Shaping a helical minibinder for an RNA pseudouridine synthase

A protein surface rich in charged and polar side chains is comfortable in water. A binder has to pay for displacing that water, by burying whatever nonpolar surface it can reach and finding new partners for the polar groups it covers. That was the problem posed by this target, an RNA pseudouridine synthase from Porphyromonadaceae.

The target sequence was: MTSISTPKQPVRAERIAVPGGRKPLLRLYVDAGHPTTLLAFLIEALPDKSRTTVKQLLHDRFIAIGTEPTTQFDAPLQPGDTVNIHPAPLPKTLTHKQIDILYQDEYLLVIHKEAGLPTVASGEEKDKTALRLLSEHLKSFNPLAKVYHINRLDKDCAGFVVFAKSAELQCELSDHWQNYVRQQLFAAVLEGAPRESEGILMPPAPEEKKGKGKDSRAKKARTTRSTPRSEEDQAAGRAEWHVISEGNGRTLLSISLLAGRNNRLRRQLSALRLPIVGDWRNGSPEKDLGRVALEGTRLSFVHPVTKKLLDFRQPIPPLFRKLLKSTAPRPRAAKSPAAKSKKN

The starting design, a helical minibinder of 92 residues, was: MSEEELRKQILALIDEAEKKLAAQGDKYKTNLAILKEFRADVEKATSKTFSDTVRHLFFFLFFANIPPVQEYLDEMQKLLKKAERRAKRARR

In silico complex, binder last:
């Protein structure tokens, strides 16, 4: 054998800036002549780190091949692959029938929640919730992980839920949601039909007796805060709606929240004698649906750190269109006075 | 302090921050681009949006944890508090 070996090419590395991140992503390029298994490659690519440190990065889920996280030390590599070292641990995929993680970074995560799962615990009940499941999931590989909800959906409703990974970010997003949100859409199937094809749902009048409920969870430390009473604050939670289609004595509605939150949509529609199908506590005769026919179909908001627009969409559930199809005659609900539409 | 005075002081801090990030070459390229977007937002902010714009800028700087510009956080927080006090008075 001639004694000359092919010169060993160093592993090419590139630092990729992560928006809003403290440390860059390190991208490593696999070429011919490099080790063909993941751990061996990482050891060669990171000569300034001990073997123990490299193994810990792998075990702690900092490593992905391309976009796919792995802890497999002997994962095969091909020339042209990239091996990415992330600045924070990559989560395992959560497998749960009622939760789909749609977005996650070091600051926040967004899920789609199905009907049947509470967002957070209610009263003294210890039922599994989306918050608890996500917290347990994240803590399974980072015991110090913390998760805080920003918004919540009722147990029997489906849609998008946003969570913060720090208390400071939770406070900013919770107290100032109107600064970040750009669009919030819902689809609902109503018992009955509104008089108009579009209109507005107004939030309740501002309440002077904040925190004086019967429960003991009165807000901490807001005694010195001012609660704004401007027209902007009164418009928070204001919703515009329009009719998509009608059938079987029911109406499919699109609802857009204009500037904030409105957790009273079910009550507001019931007060107009247009309860949401399946919402039997609010006047729907439908008890067998197993949910309320209310679905969050779009959420868009500006990321508080990266400034990027996050935009999440879900189609109107096929079930909602099926609820408009007759299988037997239904009594028509009384016409609603919901015609607060513009008269001019 | 007038909103125009506050705007000038905030833009001056942004100018200094941009200079420090640009001096680092490409290391903070993404954060520099975001900061330039905030400059435009501050320039365009109306009386109704000014304090919210400054608040968003402050939380960007706070959470992004950008070492070369961390020295500006305290001053930015002071300017934010002034902007928020002005916004409260204007609503009365």
């Amino acid at each position: 054998m001639t004694s000359i070996s092919t010169p060993k090419q160093p592993v090419r590395a590139e630092r990729i800036a992560v928006p809003g991140g403290r440390k860059p992503l390190l991208r490593l390029y696999v070429d011919a002549g490099h080790p063909t298994t993941l751990l061996a490659f990482l050891i060669e690519a990171l000569p300034d780190k001990s073997r123990t440190t490299v193994k810990q990065l792998l075990h702690d889920r900092f490593i992905a091949i391309g976009t796919e996280p792995t802890t497999q030390f002997d994962a095969p590599l091909q020339p042209g692959d990239t091996v990415n070292i992330h600045p924070a641990p990559l989560p395992k995929t959560l497998t749960h029938k009622q939760i789909d993680i749609l977005y996650q970074d070091e600051y926040l995560l967004v899920i789609h929640k199905e009907a049947g799962l509470p967002t957070v615990a209610s009263g003294e009940e210890k039922d599994k919730t989306a918050l608890r499941l996500l917290s347990e999931h994240l803590k399974s590989f980072n015991p110090l992980a913390k998760v805080y909800h920003i918004n919540r959906l009722d147990k029997d409703c489906a849609g998008f839920v946003v969570f913060a990974k720090s208390a400071e970010l939770q406070c900013e997003l919770s107290d100032h949601w109107q600064n970040y949100v750009r669009q919030q859409l819902f689809a609902a199937v109503l018992e009955g039909a509104p008089r108009e094809s579009e209109g507005i749902l107004m939030p309740p009048a501002p309440e002077e007796k904040k925190g004086k409920g019967k429960d003991s969870r009165a807000k901490k430390a807001r005694t010195t805060r001012s609660t704004p009473r401007s027209e902007e604050d009164q418009a928070a939670g204001r919703a515009e709606w329009h009719v998509i289609s009608e059938g079987n004595g029911r109406t499919l509605l699109s609802i857009s929240l204009l500037a904030g939150r409105n957790n009273r949509l079910r009550r507001q529609l019931s007060a107009l004698r247009l309860p949401i199908v399946g919402d039997w506590r609010n006047g729907s005769p439908e008890k067998d649906l197993g949910r309320v026919a209310l679905e969050g179909t779009r959420l868009s908001f500006v990321h508080p750190v990266t400034k990027k627009l996050l935009d999440f969409r879900q189609p109107i559930p096929p079930l909602f269109r099926k609820l408009l199809k007759s299988t037997a005659p239904r009594p028509r609900a009384a016409k609603s006075p919901a015609a607060k539409s513009k008269k001019n | 302090m007038s909103e125009e005075e506050l705007r000038k002081q905030i833009l001056a801090l942004i100018d200094e921050a941009e200079k420090k990030l640009a001096a680092q070459g490409d290391k903070y390229k993404t954060n520099l681009a975001i900061l330039k977007e905030f400059r435009a937002d501050v320039e365009k902010a109306t009386s109704k949006t000014f304090s919210d714009t400054v608040r968003h800028l402050f939380f960007f700087l706070f959470f992004a944890n950008i070492p070369p510009v961390q020295e500006y956080l305290d001053e930015m927080q002071k300017l934010l508090k002034k902007a928020e006090r002005r916004a409260k008075r204007a609503r009365r």

All structures and binding effects described here were computed, and none should be taken as an experimental measurement. Each trial changed the best design so far. The starting design had no reliably predicted position on the target, so its residues began without known partners.

Trial 1 combined Thr30Asn in the binder's second helix with Arg55Gln in its third. The predicted effect of the pair was weaker binding. The variant found no settled position either, so there were no contacts to explain the result.

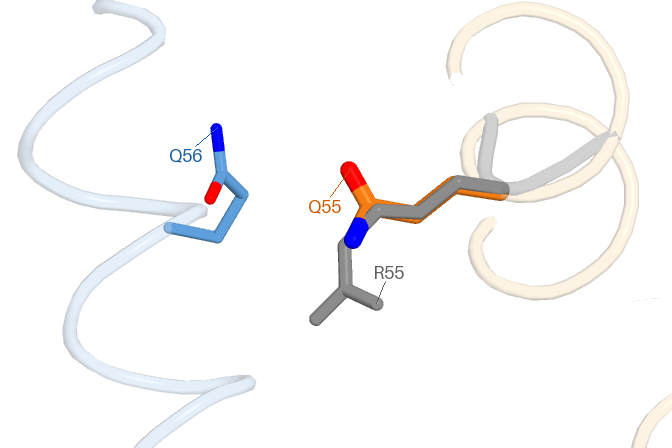
Arg55Gln near target Gln56, with the two designs superimposed, the old side chain in gray, the new one in orange and target residues in blue. Dashes in these pictures mark polar contacts in a single prediction; the text follows the consensus of the predictions, so the two can differ.

Trial 2 tested Arg91Phe, exchanging a positive charge for an aromatic ring in the binder's C-terminal tail. The variant was predicted to bind about as strongly as the best design so far. Phe91 made no consistent contact with the target, which may be why the ring added nothing, and the substitution was not kept.

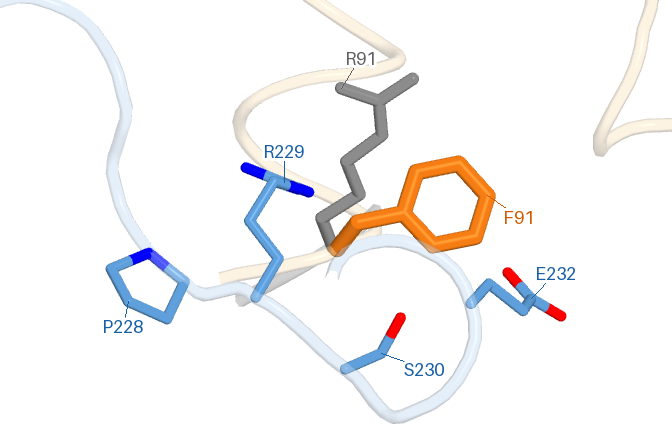
Arg91Phe with target Pro228, Arg229, Ser230 and Glu232.

Trial 3 made Asp52Leu and Arg55Glu in the third helix, along with Arg91Ser in the tail. None of the old residues had a defined partner. This variant was a worse binder in the predictions. Two positive charges and a negative one had gone and a new negative one had arrived, but with the placement still uncertain, the loss could not be traced to any of them.

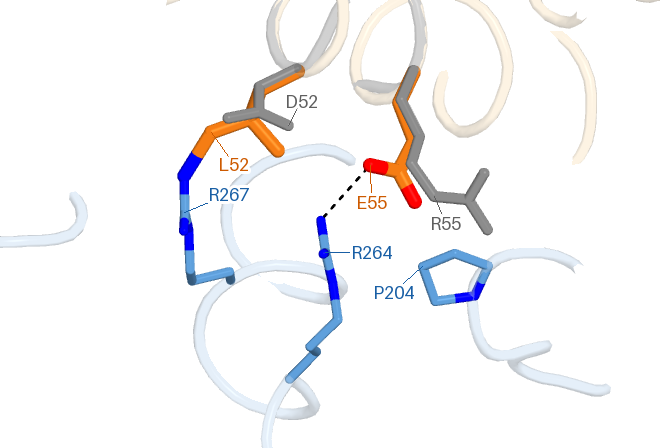
Arg55Glu and Asp52Leu near target Pro204, Arg264 and Arg267, with the designs superimposed.

Trial 4 replaced two acidic residues in the second helix through Glu37Val and Asp41Gly. The expected effect was weaker binding, and again no dependable complex emerged. Valine and especially glycine are poorer helix formers than the residues they replaced, so the cost may have been to the binder's own fold.

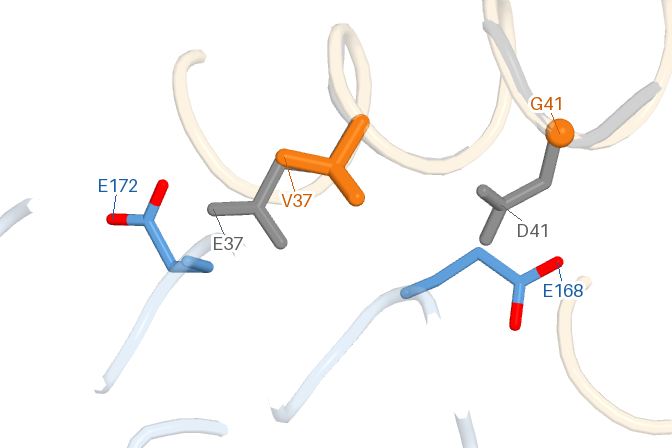
Glu37Val and Asp41Gly near target Glu168 and Glu172, with the designs superimposed.

Trial 5 put Phe38Tyr in the second helix and Asp52Gly and Ala64Gly in the third. The variant was computed to bind less strongly than the best design so far. Its position remained unresolved. Two glycines could have loosened the third helix, though their effect could not be separated from that of the tyrosine's added hydroxyl.

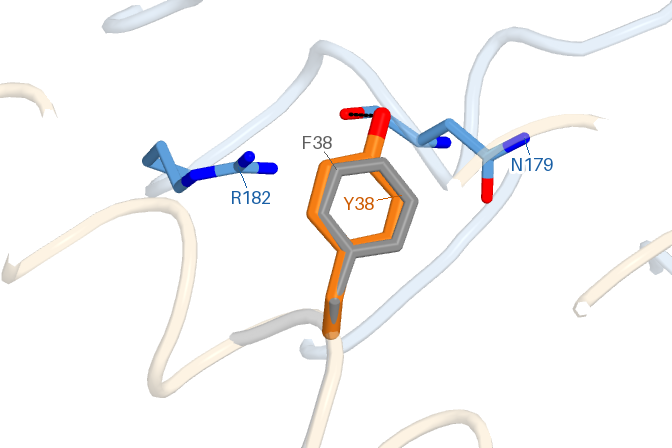
Phe38Tyr near target Asn179 and Arg182, with the designs superimposed.

Trial 6 brought together Asp52Met and His56Leu, about a turn apart on the third helix, and Arg91Asn in the tail. The result was a worse predicted binder. Making this stretch of helix greasier did not give the design a definite site, and no contacts were available to say why.

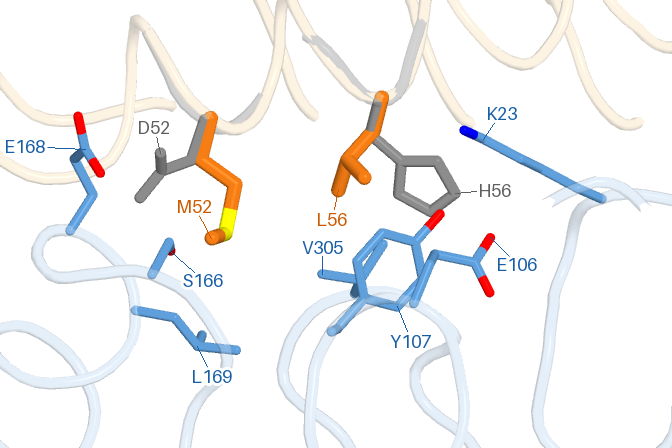
His56Leu and Asp52Met near target residues including Tyr107, Glu168, Leu169 and Val305, with the designs superimposed.

Trial 7 paired Glu37Tyr in the second helix with Asn65Glu in the loop after the third. The modelled effect was that binding weakened. An acidic group had effectively moved from helix to loop, but the variant could not be placed with confidence and the cause stayed unclear.

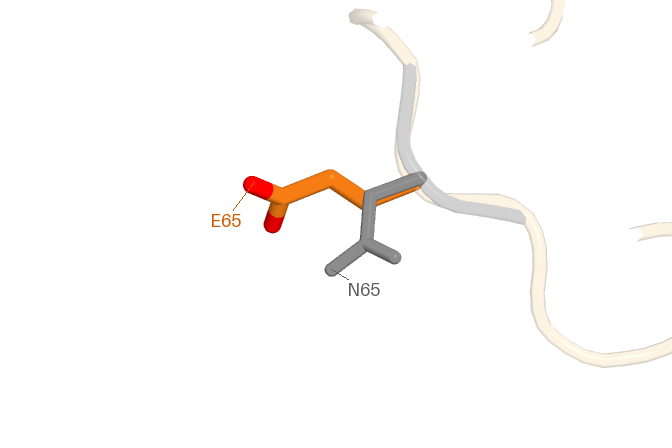
Asn65Glu with the designs superimposed and no target residue close enough to draw.

Trial 8 tried His56Tyr in the third helix with Asn65Asp in the same loop. This variant was modelled as binding less strongly than the best design so far, which was still the starting sequence. It too lacked a settled position. Both variants with an acid at 65 had now lost ground, although each carried a second substitution.

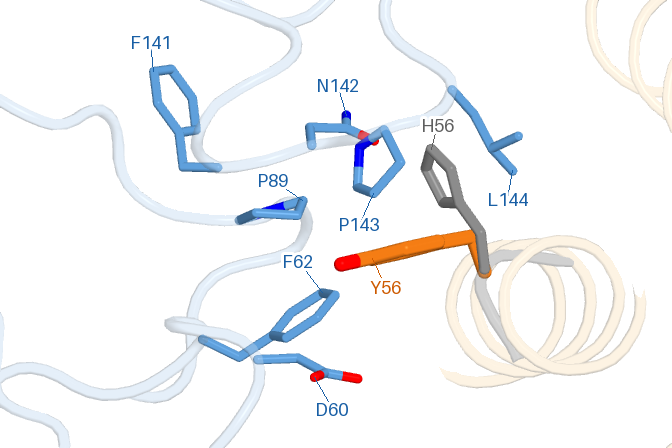
His56Tyr near target residues including Phe62, Phe141, Pro143 and Leu144, with the designs superimposed.

Trial 9 made the single substitution Phe60Trp in the third helix, where the phenylalanine had no established partner. The variant was predicted to be a far better binder and became the best design so far. The complex now had a defined arrangement, with Trp60 lying against Val305 in a target loop and hydrogen bonding to its backbone. Tryptophan offers a broader ring than phenylalanine and an NH that can donate a hydrogen bond. That combination probably suited a loop presenting a nonpolar side chain next to an available backbone carbonyl.

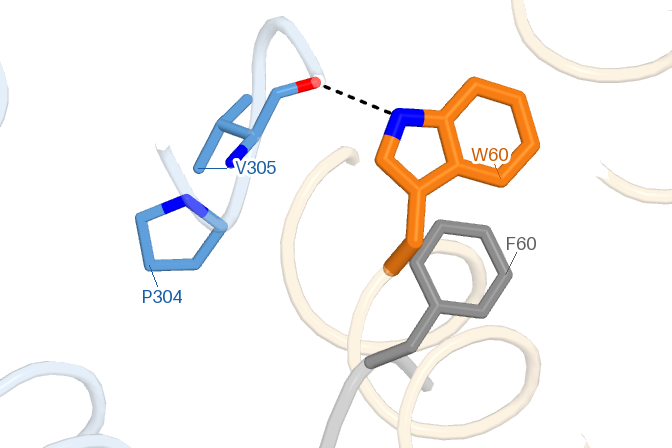
Phe60Trp with target Pro304 and Val305.

Trial 10 introduced Phe38Ser and Asp52Pro. In the Trp60 design, the binder's Phe38 rested against target Lys307 and its Asp52 against target Asn179. The expected effect was much weaker binding, and the pair was discarded. The defined arrangement disappeared. Serine could hardly replace a ring lying along the lysine's hydrocarbon stem, and proline, which lacks a backbone NH, may have distorted the third helix. Either could have been responsible.

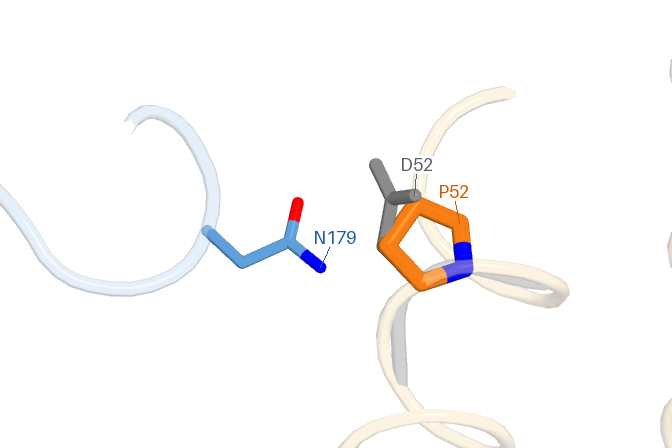
Asp52Pro near target Asn179, with the designs superimposed.

Trial 11 made Thr30Val, His56Val and Phe59Val. The binder's Thr30 had hydrogen bonded to target Glu14 and Tyr29. His56 had touched target Tyr180 and Pro304, also hydrogen bonding to the proline's backbone, and Phe59 had leaned on target Leu169, Glu172 and Pro304. The variant was predicted to bind more strongly than the best design so far, and all three valines were carried forward.

The binder shifted on the target. Val30 only grazed Pro19, Val56 sat against Asn179 and Tyr180, and Val59 against Glu172. Elsewhere, the backbone of binder Phe63 gained a hydrogen bond to target Tyr107, and binder Asn65 met target Arg22. Smaller side chains at 56 and 59 may have let the helix seat itself better, outweighing the lost hydrogen bonds, but no single valine could be given the credit.

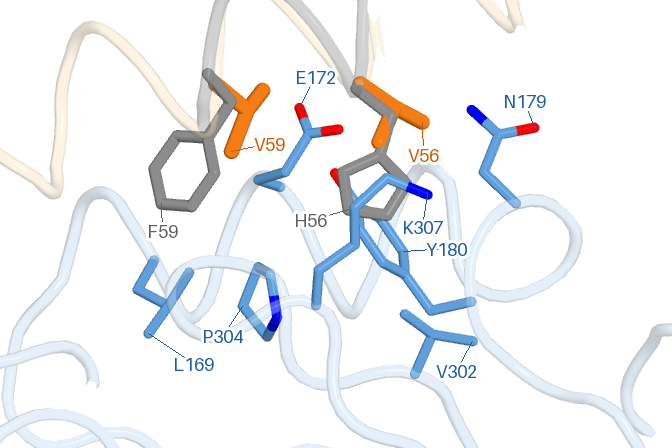
His56Val and Phe59Val with target residues including Leu169, Glu172, Asn179, Tyr180 and Pro304.

Trial 12 combined Val59Phe with Asn65Gly, altering the binder residues that touched target Glu172 and Arg22 respectively. The variant was a far worse binder by prediction and was not kept. Phe59 still reached Glu172, but did not regain its earlier contacts with Leu169 and Pro304, and Gly65 had no steady partner. Binder Phe62 came to rest on target Glu168, while the hydrogen bond from the Phe63 backbone to Tyr107 was lost. The large ring may have fitted poorly in the shifted arrangement, or glycine may have made the loop too flexible.

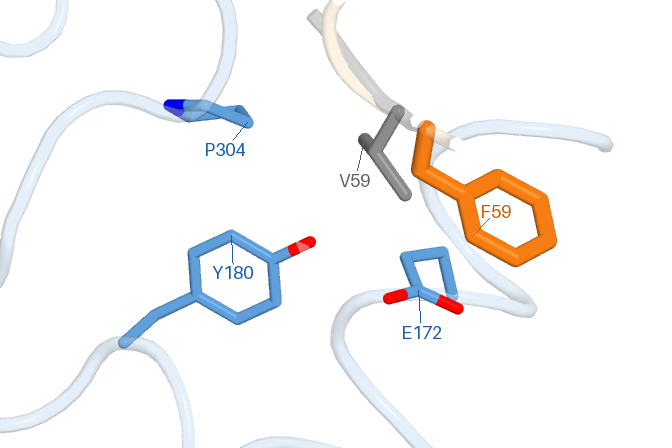
Val59Phe with target Glu172, Tyr180 and Pro304.

Trial 13 made Phe62Lys and Ala64Ser near the end of the third helix. Phe62 had no consistent target contact, and Ala64 only brushed target Tyr107 and Val305. The predicted effect was stronger binding, and this became the best design so far. The binder shifted again, leaving Lys62 just touching Glu168 and Ser64 just touching Val305. Binder Phe63 lost its hydrogen bond to Tyr107 and its contact with Val305, and Asn65 left Arg22.

These contacts did not explain the gain. A lysine near an acidic target helix could plausibly be more favorable than an idle phenyl ring, but no salt bridge appeared, and the serine might also have contributed. The result did suggest that the Tyr107 and Arg22 contacts were dispensable, so their loss was an unconvincing explanation for trial 12.

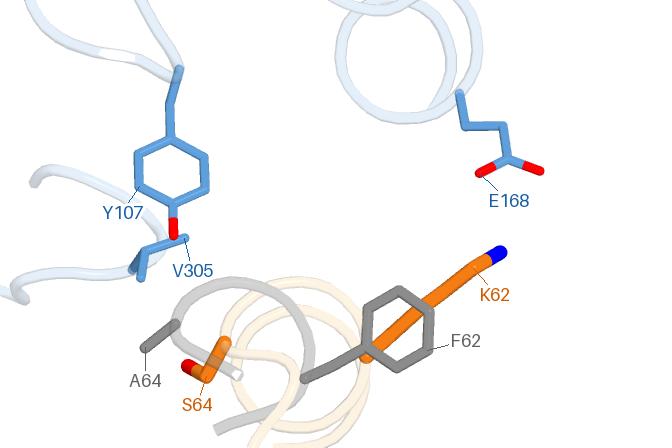
Ala64Ser and Phe62Lys with target Tyr107, Glu168 and Val305.

Trial 14 tested two conservative substitutions, Arg55Lys and Val59Ile. The binder's Arg55 formed a salt bridge with target Glu172 and lay against target His176, to which it also hydrogen bonded. Val59 touched the same glutamate. The variant was computed to bind much less strongly than the best design so far and was rejected. It no longer had a reliable position on the target. Lysine keeps the charge but lacks the flat guanidinium group that can engage an acid and a ring together, while isoleucine's extra carbon may have crowded the interface. The trial did not distinguish these possibilities.

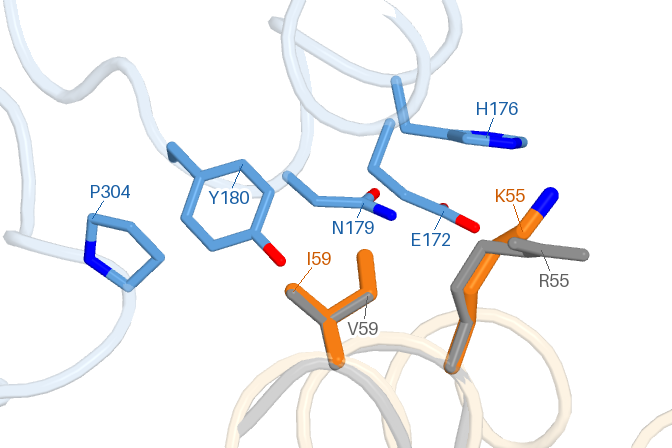
Arg55Lys and Val59Ile near target Glu172, His176, Asn179, Tyr180 and Pro304, with the designs superimposed.

The best design overall came from trial 13. It carried Thr30Val, His56Val, Phe59Val, Phe60Trp, Phe62Lys and Ala64Ser, had a confidently modelled interface, and was predicted to bind far better than the starting design.

Its sequence was: MSEEELRKQILALIDEAEKKLAAQGDKYKVNLAILKEFRADVEKATSKTFSDTVRVLFVWLKFSNIPPVQEYLDEMQKLLKKAERRAKRARR

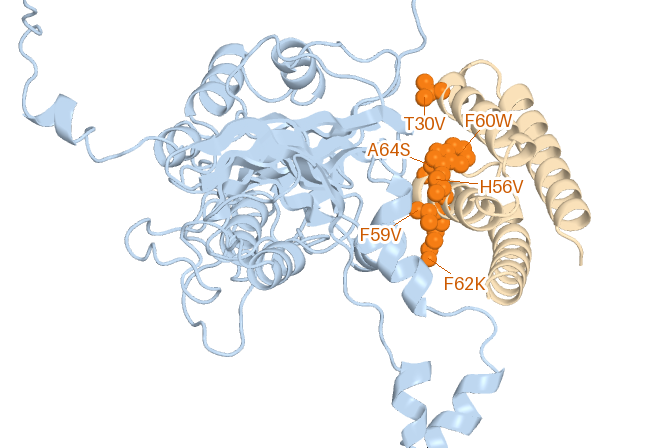
The final complex, with the target in pale blue, the binder in pale orange and side chains that differ from the start as orange spheres.

For this target, the predictions favored a binder helix laid between the target's helical stretch from Glu168 to Tyr180 and its loop around Val305. The clearest preference was for tryptophan at binder position 60, hydrogen bonding to the Val305 backbone and touching Val305 and Lys307. Nonpolar Ile34 and Phe38 from the second helix also covered that lysine. Along the target helix, the favored design used Arg55 against Glu172 and His176, compact valines at 56 against Asn179 and Tyr180 and at 59 against Glu172, and aromatic Phe63 against Glu168 and Leu169. Asp52 touched target Asn179, and polar residues at 62 and 64 lay at the edge. Arg91 formed a salt bridge with target Glu232, though replacing it in the starting design had made little predicted difference.

The predictions disfavored variants that put glycine or proline into the helices, replaced Arg55 or Phe38, enlarged Val59, or put an acid or glycine at 65. Each of those changes came with other substitutions, so these cautions were less firmly supported than the preference for Trp60.